Designing a minibinder against Chloroflexota DinB

An arginine just short of the end of the chain marked this site on damage-inducible protein DinB from Chloroflexota, a helical surface mixing charged and hydrophobic side chains. The starting binder had 63 residues. All structures and outcomes here came from computation, and none from experiment.

Target sequence, possibly one domain of the protein: MPSVEMIHQMLDYNYTLQTRLWDSIMTLTDAQFVEPVPYSIGSIHHHMVHLADVDRSWLRDLMGMPEAPHDRYRPEDHPTRECVRSLCAEAAIDLMTYAIALDDADLTRQPSGLSLTVWQVLLHVVNHGTDHRAQVLRALHDLGAPTFDQDLSYHLTSRC

Starting binder: MRKSFIRFFRKHRKKILKLTEEEKKRLVELFFERAENSDGDTGFFDILAEAYEEVFDEVFPEE

The predicted pose of the binder on its target:
């Protein structure tokens, strides 16, 4: 069973890299941001709205406050990079704030209506974020934008 | 720094968790300001901690 320290490190990794990803995304043109990625199911725009939406939705489930369907984020409602970057930051800040409030005993709790424990949901958020970041990094590389290594061990070493 | 922020959060938990929507928007503004002015090695937690401490001082001035 993980500790809150482990969960904090994993979330910090996830959102530190998401922030770096956004630095690269901001170098794109508007056309590149929305261009369909042929080896993926969406544009960089779709990926980033999806991440903000899903992270926010998991947090609401963790808090026992599931959202109505019309409250989900849709790409067409958030067309600009600045808007989507703010959505991503808001979701990350809210989830991190929740995680800061956790004790070790909270991690094994199974929220009402979920088949997963708190730590399993948070681990999934990190894993899901890693998956989408890898796809976006590939798209950024193909567009000639800056990329970086996703290396958890390096992140943990530089955060002594 | 991270441990000192967790202690800060625990000490002021009720106030931090009751920030209004406008104060949360201010937190996001400060987050971006700090992220823009930080070096590339600063992690998400550290930037957020600085933003929270500043929002807390703005909302709850002790003087």
């Amino acid at each position: 069973m993980p500790s809150v320290e482990m969960i904090h490190q994993m979330l910090d990794y996830n959102y530190t890299l998401q922030t770096r990803l956004w630095d690269s995304i901001m170098t794109l043109t508007d056309a590149q941001f929305v261009e369909p990625v042929p080896y993926s199911i969406g544009s960089i725009h779709h990926h980033m709205v999806h991440l903000a939406d899903v992270d926010r939705s998991w947090l609401r489930d963790l808090m026992g406050m599931p959202e109505a369907p019309h409250d989900r984020y849709r790409p067409e409602d958030h067309p600009t990079r600045e808007c989507v970057r703010s959505l991503c930051a808001e979701a990350a800040i809210d989830l991190m704030t929740y995680a800061i409030a956790l004790d070790d005993a909270d991690l094994t709790r199974q929220p009402s209506g979920l088949s997963l424990t708190v730590w399993q949901v948070l681990l999934h958020v990190v894993n899901h974020g890693t998956d989408h970041r890898a796809q976006v990094l590939r798209a950024l590389h193909d567009l000639g934008a800056p990329t970086f290594d996703q290396d958890l061990s390096y992140h943990l070493t530089s955060r002594c | 720094m991270r441990k000192s922020f967790i202690r800060f959060f625990r000490k002021h938990r009720k106030k931090i968790l009751k920030l209004t929507e406008e104060e949360k928007k201010r937190l996001v503004e400060l987050f971006f300001e700090r992220a823009e002015n930080s070096d590339g090695d600063t992690g998400f937690f550290d930037i957020l901690a600085e933003a929270y401490e500043e929002v807390f001082d703005e909302v709850f001035p002790e003087e």

The binder's Phe44, in helix 3, initially lay against the target's Tyr15, Thr16, Ala92, Ile93 and Met96, while the preceding loop reached target Arg20 and Arg159. Each round mutated the working design, meaning the best binder so far, and was compared with it. Mutated positions always belong to the binder.

Round 1. Tryptophan in place of both Phe5 and Phe45, with proline in place of Leu48, made predicted binding much weaker. The pose shifted: Trp5 reached target Met96, and Trp45 left target Asp12 and Ile100 for Thr16, Arg20 and Arg159. Pro48 lost leucine's packing on target Ile93 and Met96. Proline also tends to disrupt helices, making it a plausible culprit.

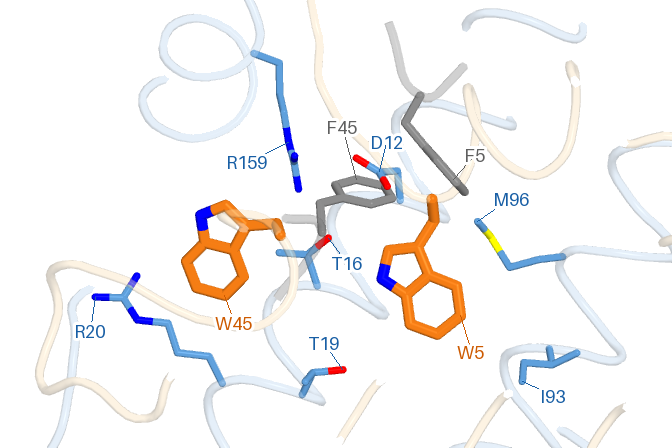
Tryptophan in place of Phe45 and Phe5 near target Thr16, Arg20, Met96 and Arg159, with the old binder laid onto the new pose, old side chains gray, new ones orange and target residues blue. Only one of the repeated predictions is pictured each time, with dashes for its possible hydrogen bonds; the discussion ignores those that don't recur across predictions.

Round 2. With tyrosine in place of Arg13, arginine in place of Phe44 and threonine in place of Tyr52, predicted binding was about the same. Arg44 kept target Tyr15, Thr16 and Met96 but lost Ala92 and Ile93, and sat near the like-charged Arg159. Thr52 dropped the hydrogen bond to target Thr97. In a shifted pose, Tyr13 met target Ala101 and binder Lys24 formed a salt bridge with target Asp94, perhaps offsetting the losses. The mutations were not kept.

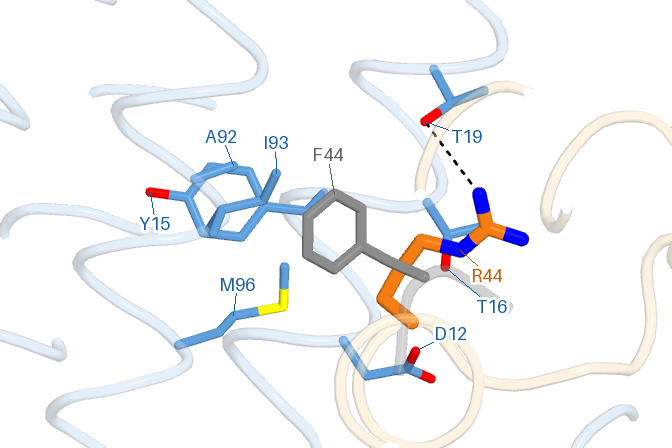
Arginine in place of Phe44, with target Asp12, Tyr15, Thr16 and Met96.

Round 3. Lysine in place of Arg2, leucine in place of Phe5 and glutamate in place of Leu27 gave a design expected to be a much weaker binder. Positions 2 and 5 lost their marginal contacts with target Arg159 and Ile100, and binder Phe9 left target Ala101. Glu27 put a charge against the hydrophobic target Ile93, which may have been costly.

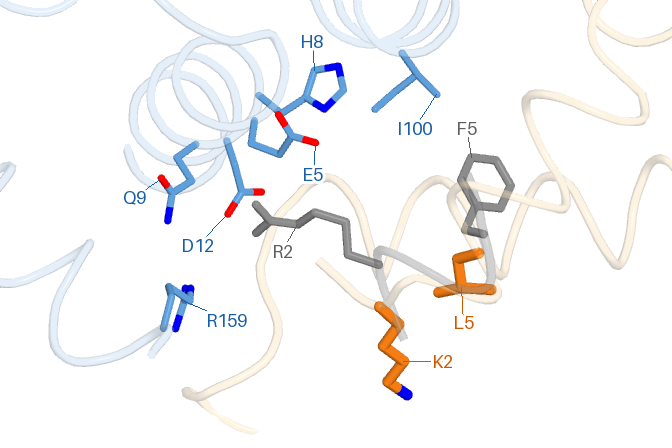
Lysine in place of Arg2 and leucine in place of Phe5, near target His8, Ile100 and Arg159.

Round 4. Tryptophan in place of Phe5, tyrosine in place of Gly43 and asparagine in place of Tyr52 left the design far less likely to bind, by the model. Tyr43 reached from the loop to pack against target His155, Ser158 and Arg159 and hydrogen bond to their backbone. However, Trp5 found no stable partner and Asn52 lost the hydrogen bond to target Thr97. New contacts evidently did not guarantee a better prediction.

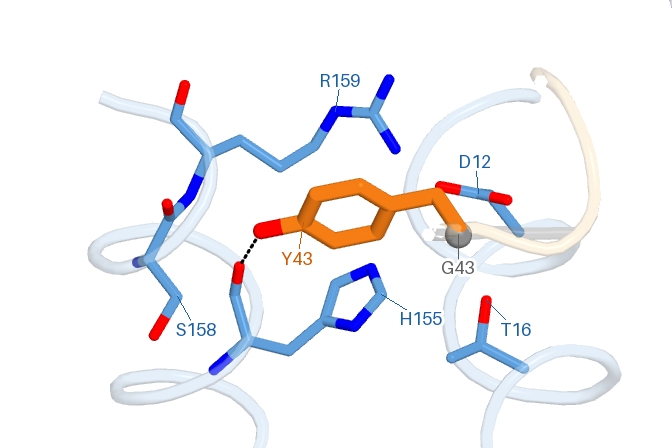
Tyrosine in place of Gly43, with target His155, Ser158 and Arg159.

Round 5. Predicted binding was weaker with tryptophan in place of Phe5, methionine in place of Val28 and isoleucine in place of Leu48. The longer Met28 extended from helix 2 to target Ser86, Ala89 and Glu90, but Ile48 kept only Ile93 and lost Met96. Trp5 had no lasting contact, and binder Phe9 slipped off target Thr97 and Ala101. Those losses may have outweighed the gain.

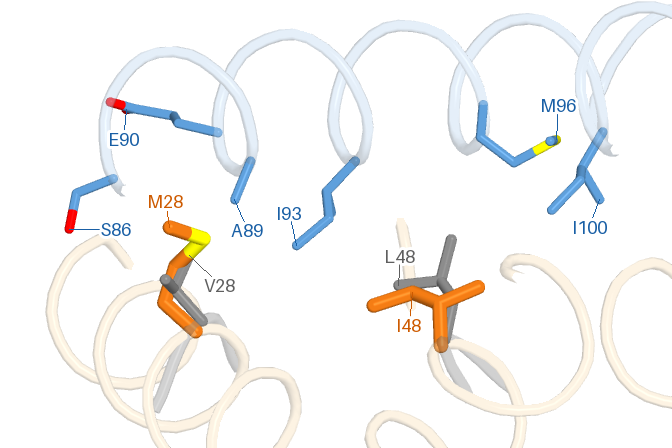
Methionine in place of Val28 and isoleucine in place of Leu48, with target Ser86, Ala89, Glu90, Ile93 and Met96.

Round 6. Tryptophan in place of Phe9, tyrosine in place of Phe44 and arginine in place of Tyr52 made the design much less likely to bind, by the model. No reliable pose emerged, so there were no new contacts to interpret. All three original rings had touched the target, including Phe9 on Thr97, Ile100 and Ala101, and the damage could not be assigned to one mutation.

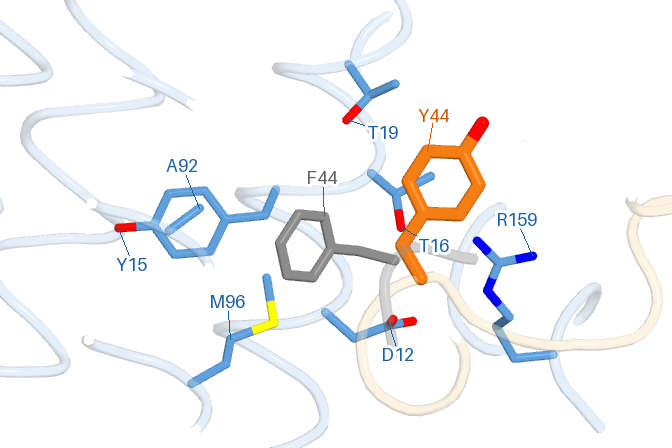
Tyrosine in place of Phe44, near target Tyr15, Thr16, Ala92 and Met96.

Round 7. Valine in place of Arg2, on its own, made predicted binding much weaker. Arginine had only grazed target Arg159, whereas valine packed on His8. Farther away, binder Phe31 lost target Ile93 and binder Leu48 lost target Met96. A looser hydrophobic center was one possible reason, though other contacts formed too.

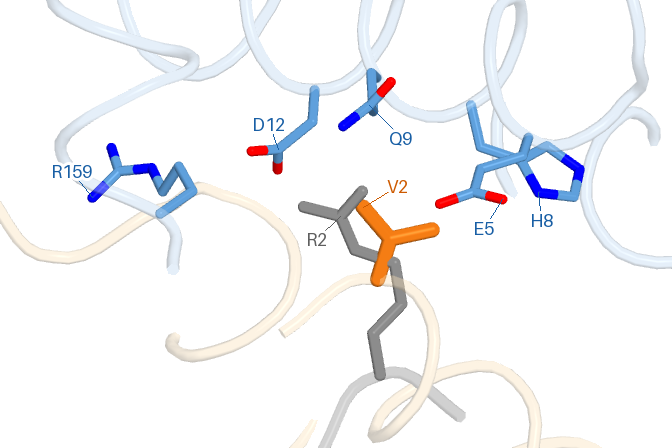
Valine in place of Arg2, with target His8, Gln9, Asp12 and Arg159.

Round 8. Threonine in place of Gly43 gave a design expected to be a stronger binder. Glycine had merely brushed this part of the target. Threonine packed against target Asp12 and Arg159 and hydrogen bonded to Asp12, suggesting that a small polar side chain suited the space beside these charges. This became the working design.

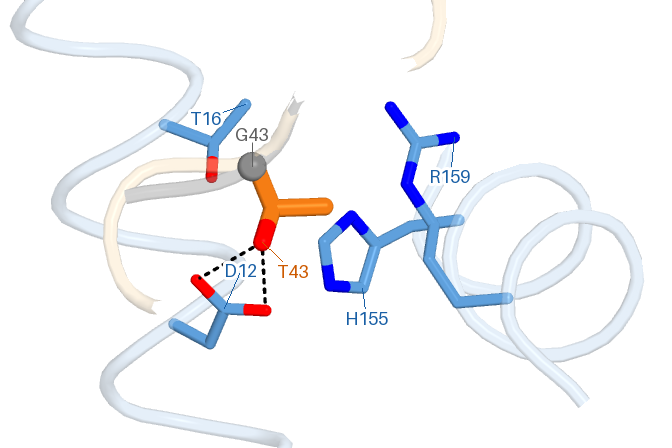
Threonine in place of Gly43, with target Asp12, Thr16 and Arg159.

Round 9. With glycine in place of Met1, leucine in place of Phe32 and serine in place of Phe45, predicted binding was stronger. Ser45 gave up the ring's packing on target Asp12, Met96 and Ile100, kept the backbone hydrogen bond to Asp12, and added side-chain hydrogen bonds to His8 and Asp12. Leu32 preserved the contacts with target Arg85, Ser86 and Ala89, while Gly1 made only glancing ones. Helix 1 gained contacts around target His8, although binder Thr43 lost its hydrogen bond to target Asp12. A hydroxyl plausibly suited this acidic spot, but serine was never tested alone. All three mutations were carried forward.

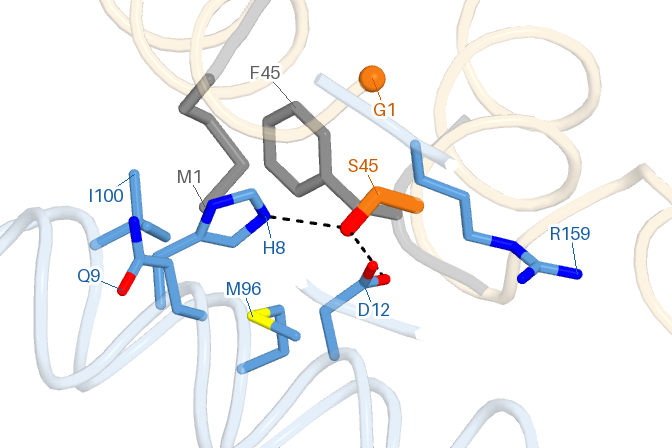
Serine in place of Phe45 and glycine in place of Met1, with target His8, Asp12 and Arg159.

Round 10. Valine in place of both Arg2 and Ile6, with aspartate in place of Thr43, made the design more likely to bind, by the model. Asp43 added a salt bridge to target Arg159, despite lying near the like-charged Asp12. Val2 lost a backbone hydrogen bond to target His8 but packed on His8, Gln9 and Asp12, while the smaller Val6 largely withdrew from target Glu5 and His8. Binder Leu48 packed on target Met96 again, the contact lost in round 7, so the effect of Val2 apparently depended on its surroundings. The set entered the working design.

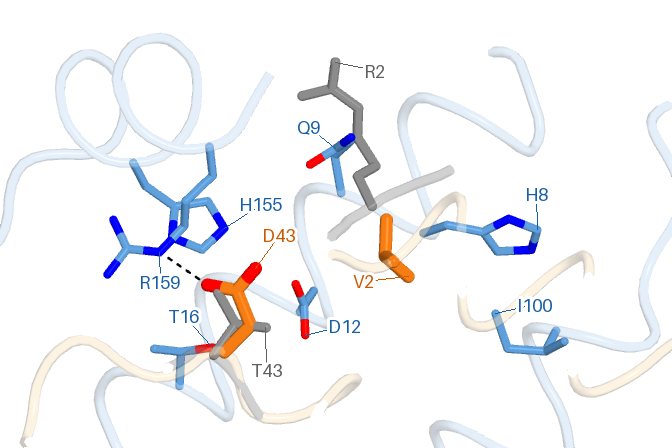
Valine in place of Arg2 and aspartate in place of Thr43, with target His8, Gln9, Asp12 and Arg159.

Round 11. Leucine in place of both Phe8 and Val55, with threonine in place of Asp43, left predicted binding essentially unchanged. Neither leucine position had a steady target contact before or after. Thr43 still packed on target Arg159, shedding both the salt bridge and the repulsion from Asp12, which may have roughly canceled. The working design kept Asp43.

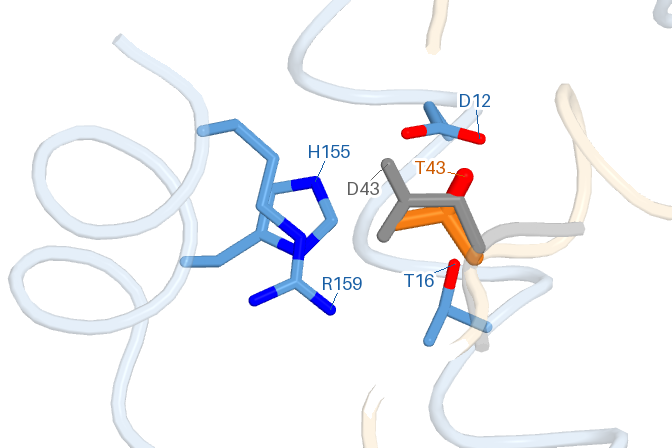
Threonine in place of Asp43, with target Asp12 and Arg159.

Round 12. Glutamine in place of both Lys3 and Phe44, plus lysine in place of Val28, produced a design expected to be a far weaker binder. The model could not place it with confidence. Lys3 had been peripheral and Val28 had rested on target Glu90, while Phe44 had covered a broad, largely hydrophobic patch. Losing that ring was a reasonable but unproven explanation.

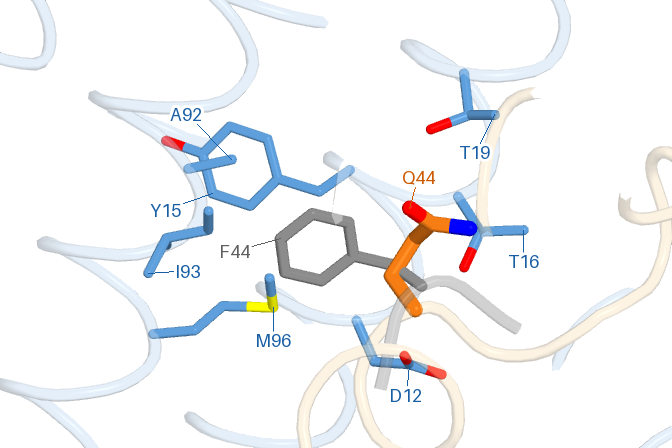
Glutamine in place of Phe44, near target Tyr15, Ala92, Ile93 and Met96.

Round 13. Predicted binding was much weaker with methionine in place of Leu32, leucine in place of Phe44 and threonine in place of Ile47. Met32 kept the same partners, and Thr47 lost only a faint contact with target Thr19. Leu44 held target Tyr15 and Met96 but lost Thr16, Ala92 and Ile93. Binder Ser45 also lost its backbone hydrogen bond to target Asp12, suggesting that the start of helix 3 sat less well.

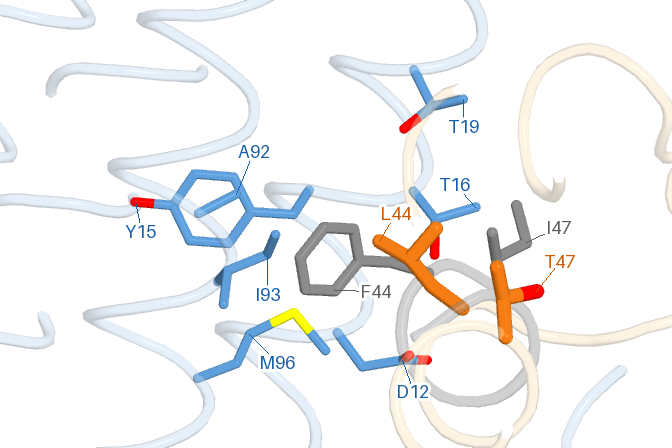
Leucine in place of Phe44 and threonine in place of Ile47, with target Tyr15, Thr16, Thr19 and Met96.

Round 14. Leucine in place of Phe44, with nothing else changed, was expected to give a weaker binder. It retained target Tyr15, Thr16 and Met96 and the backbone hydrogen bond to Thr16, but no longer reached Ala92 or Ile93. This isolated the value of phenylalanine, whose broad ring probably spanned the patch better.

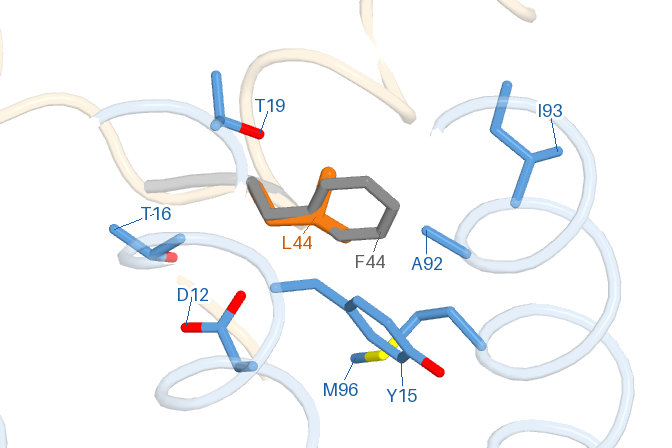
Leucine in place of Phe44, with target Tyr15, Thr16, Ala92, Ile93 and Met96.

Round 15. Tyrosine in place of Phe9, glycine in place of Asp39 and glutamate in place of Asp41 made no clear difference to predicted binding. Tyr9 preserved the packing on target Ile100 and Ala101, and position 39 stayed off the interface. Glu41 lost the salt bridge to target Arg20 and the backbone hydrogen bond to Arg159, so these appeared dispensable in this combination. Nothing was carried forward.

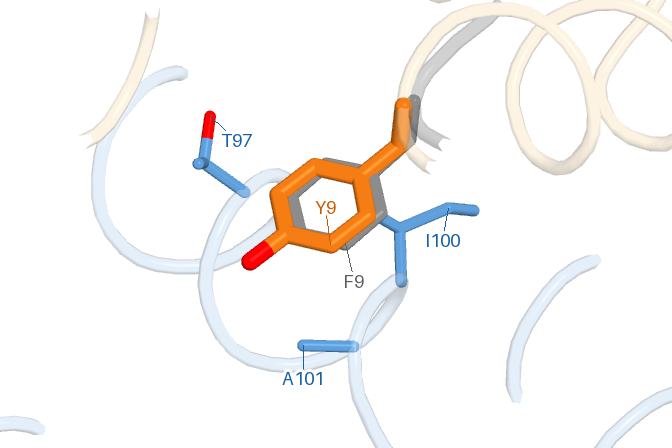
Tyrosine in place of Phe9, with target Thr97, Ile100 and Ala101.

Round 16. With asparagine in place of Val2, threonine in place of Lys3 and methionine in place of Phe5, the design was less likely to bind, by the model. Asn2 kept target His8 and Gln9 but lost Asp12, and Thr3 lost a slight contact with Gln9. Met5 held target Ile100 without reaching Met96 as the ring had. Thinner packing along helix 1 probably contributed.

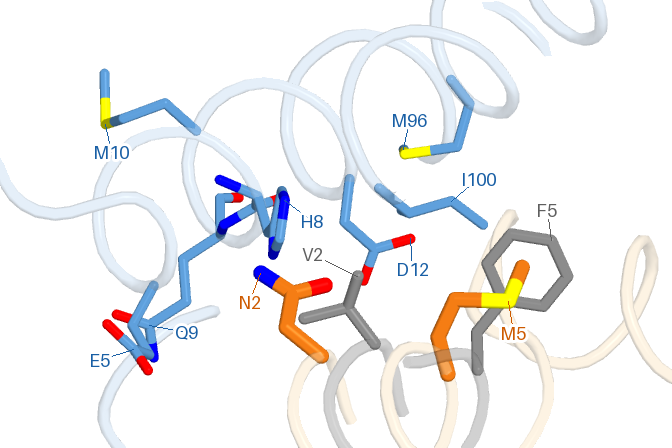
Asparagine in place of Val2 and methionine in place of Phe5, with target His8, Gln9, Asp12, Met96 and Ile100.

Round 17. Leucine in place of both Phe9 and Phe44, with asparagine in place of Asp41, made predicted binding far weaker. Leu9 traded target Ala101 for Thr97 while keeping Ile100, and the neutral Asn41 lost the salt bridge to target Arg20. Leu44 again missed target Ala92 and Ile93, and binder Phe5 left target Met96. The drop exceeded that for Leu44 alone, suggesting an added cost from the other mutations.

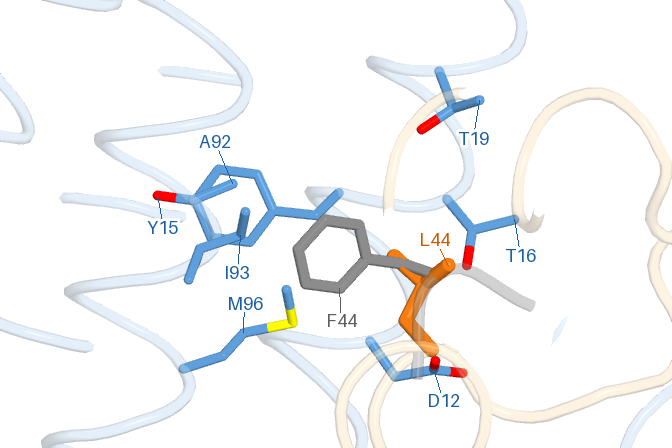
Leucine in place of Phe44, near target Tyr15, Thr16, Ile93 and Met96.

Round 18. Leucine in place of Phe8 left the design about as likely to bind, by the model. Neither side chain engaged the target consistently, which fitted the neutral result of round 11. The mutation was not kept.

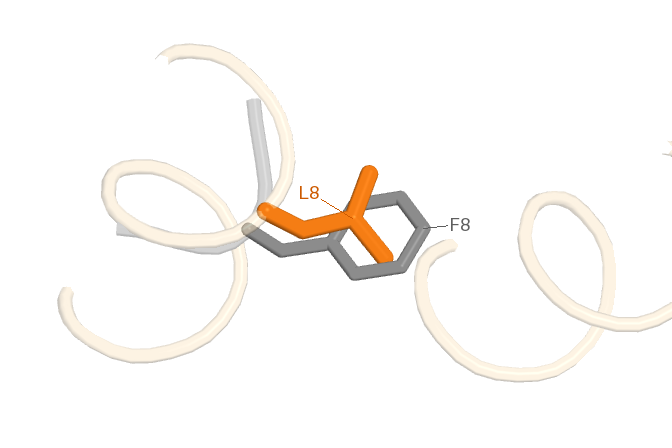
Leucine in place of Phe8, with no target residue close enough to draw.

The best design overall was the one from round 10, carrying Gly1, Val2, Val6, Leu32, Asp43 and Ser45. Its interface was confidently predicted, and it was expected to be a much stronger binder than the starting design.

Final binder: GVKSFVRFFRKHRKKILKLTEEEKKRLVELFLERAENSDGDTDFSDILAEAYEEVFDEVFPEE

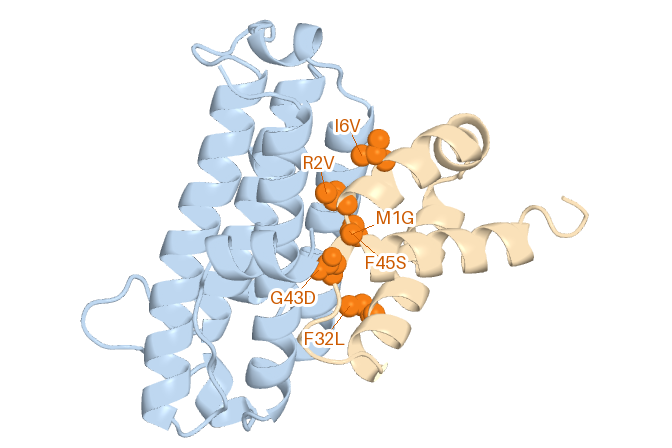
The whole final complex, with the target pale blue, the binder pale orange and side chains that differ from the start as orange spheres.

For this target, the predictions favored a hydrophobic center with small polar residues beside it. The center was phenylalanine at binder position 44, spanning target Tyr15, Thr16, Ala92, Ile93 and Met96, supported by leucine at 48 on Ile93 and Met96. Rings at binder positions 5 and 9 covered target Met96, Ile100 and Ala101, while binder Phe31 and Leu32 covered the stretch from target Arg85 to Ile93. Near target Asp12 and Arg159, the predictions favored threonine or aspartate at 43 and, within a set of mutations, serine at 45. Valine at 2 was favored only alongside other changes. The polar contacts of binder Asp41 and Tyr52 were retained, but each could be lost in some combination without a predicted penalty.

The clearest thing to avoid was leucine at 44, and arginine there only broke even in a shifted pose with other mutations. Every design with tryptophan at 5, or with Leu48 replaced, also had weaker predicted binding, though these mutations were never tested alone.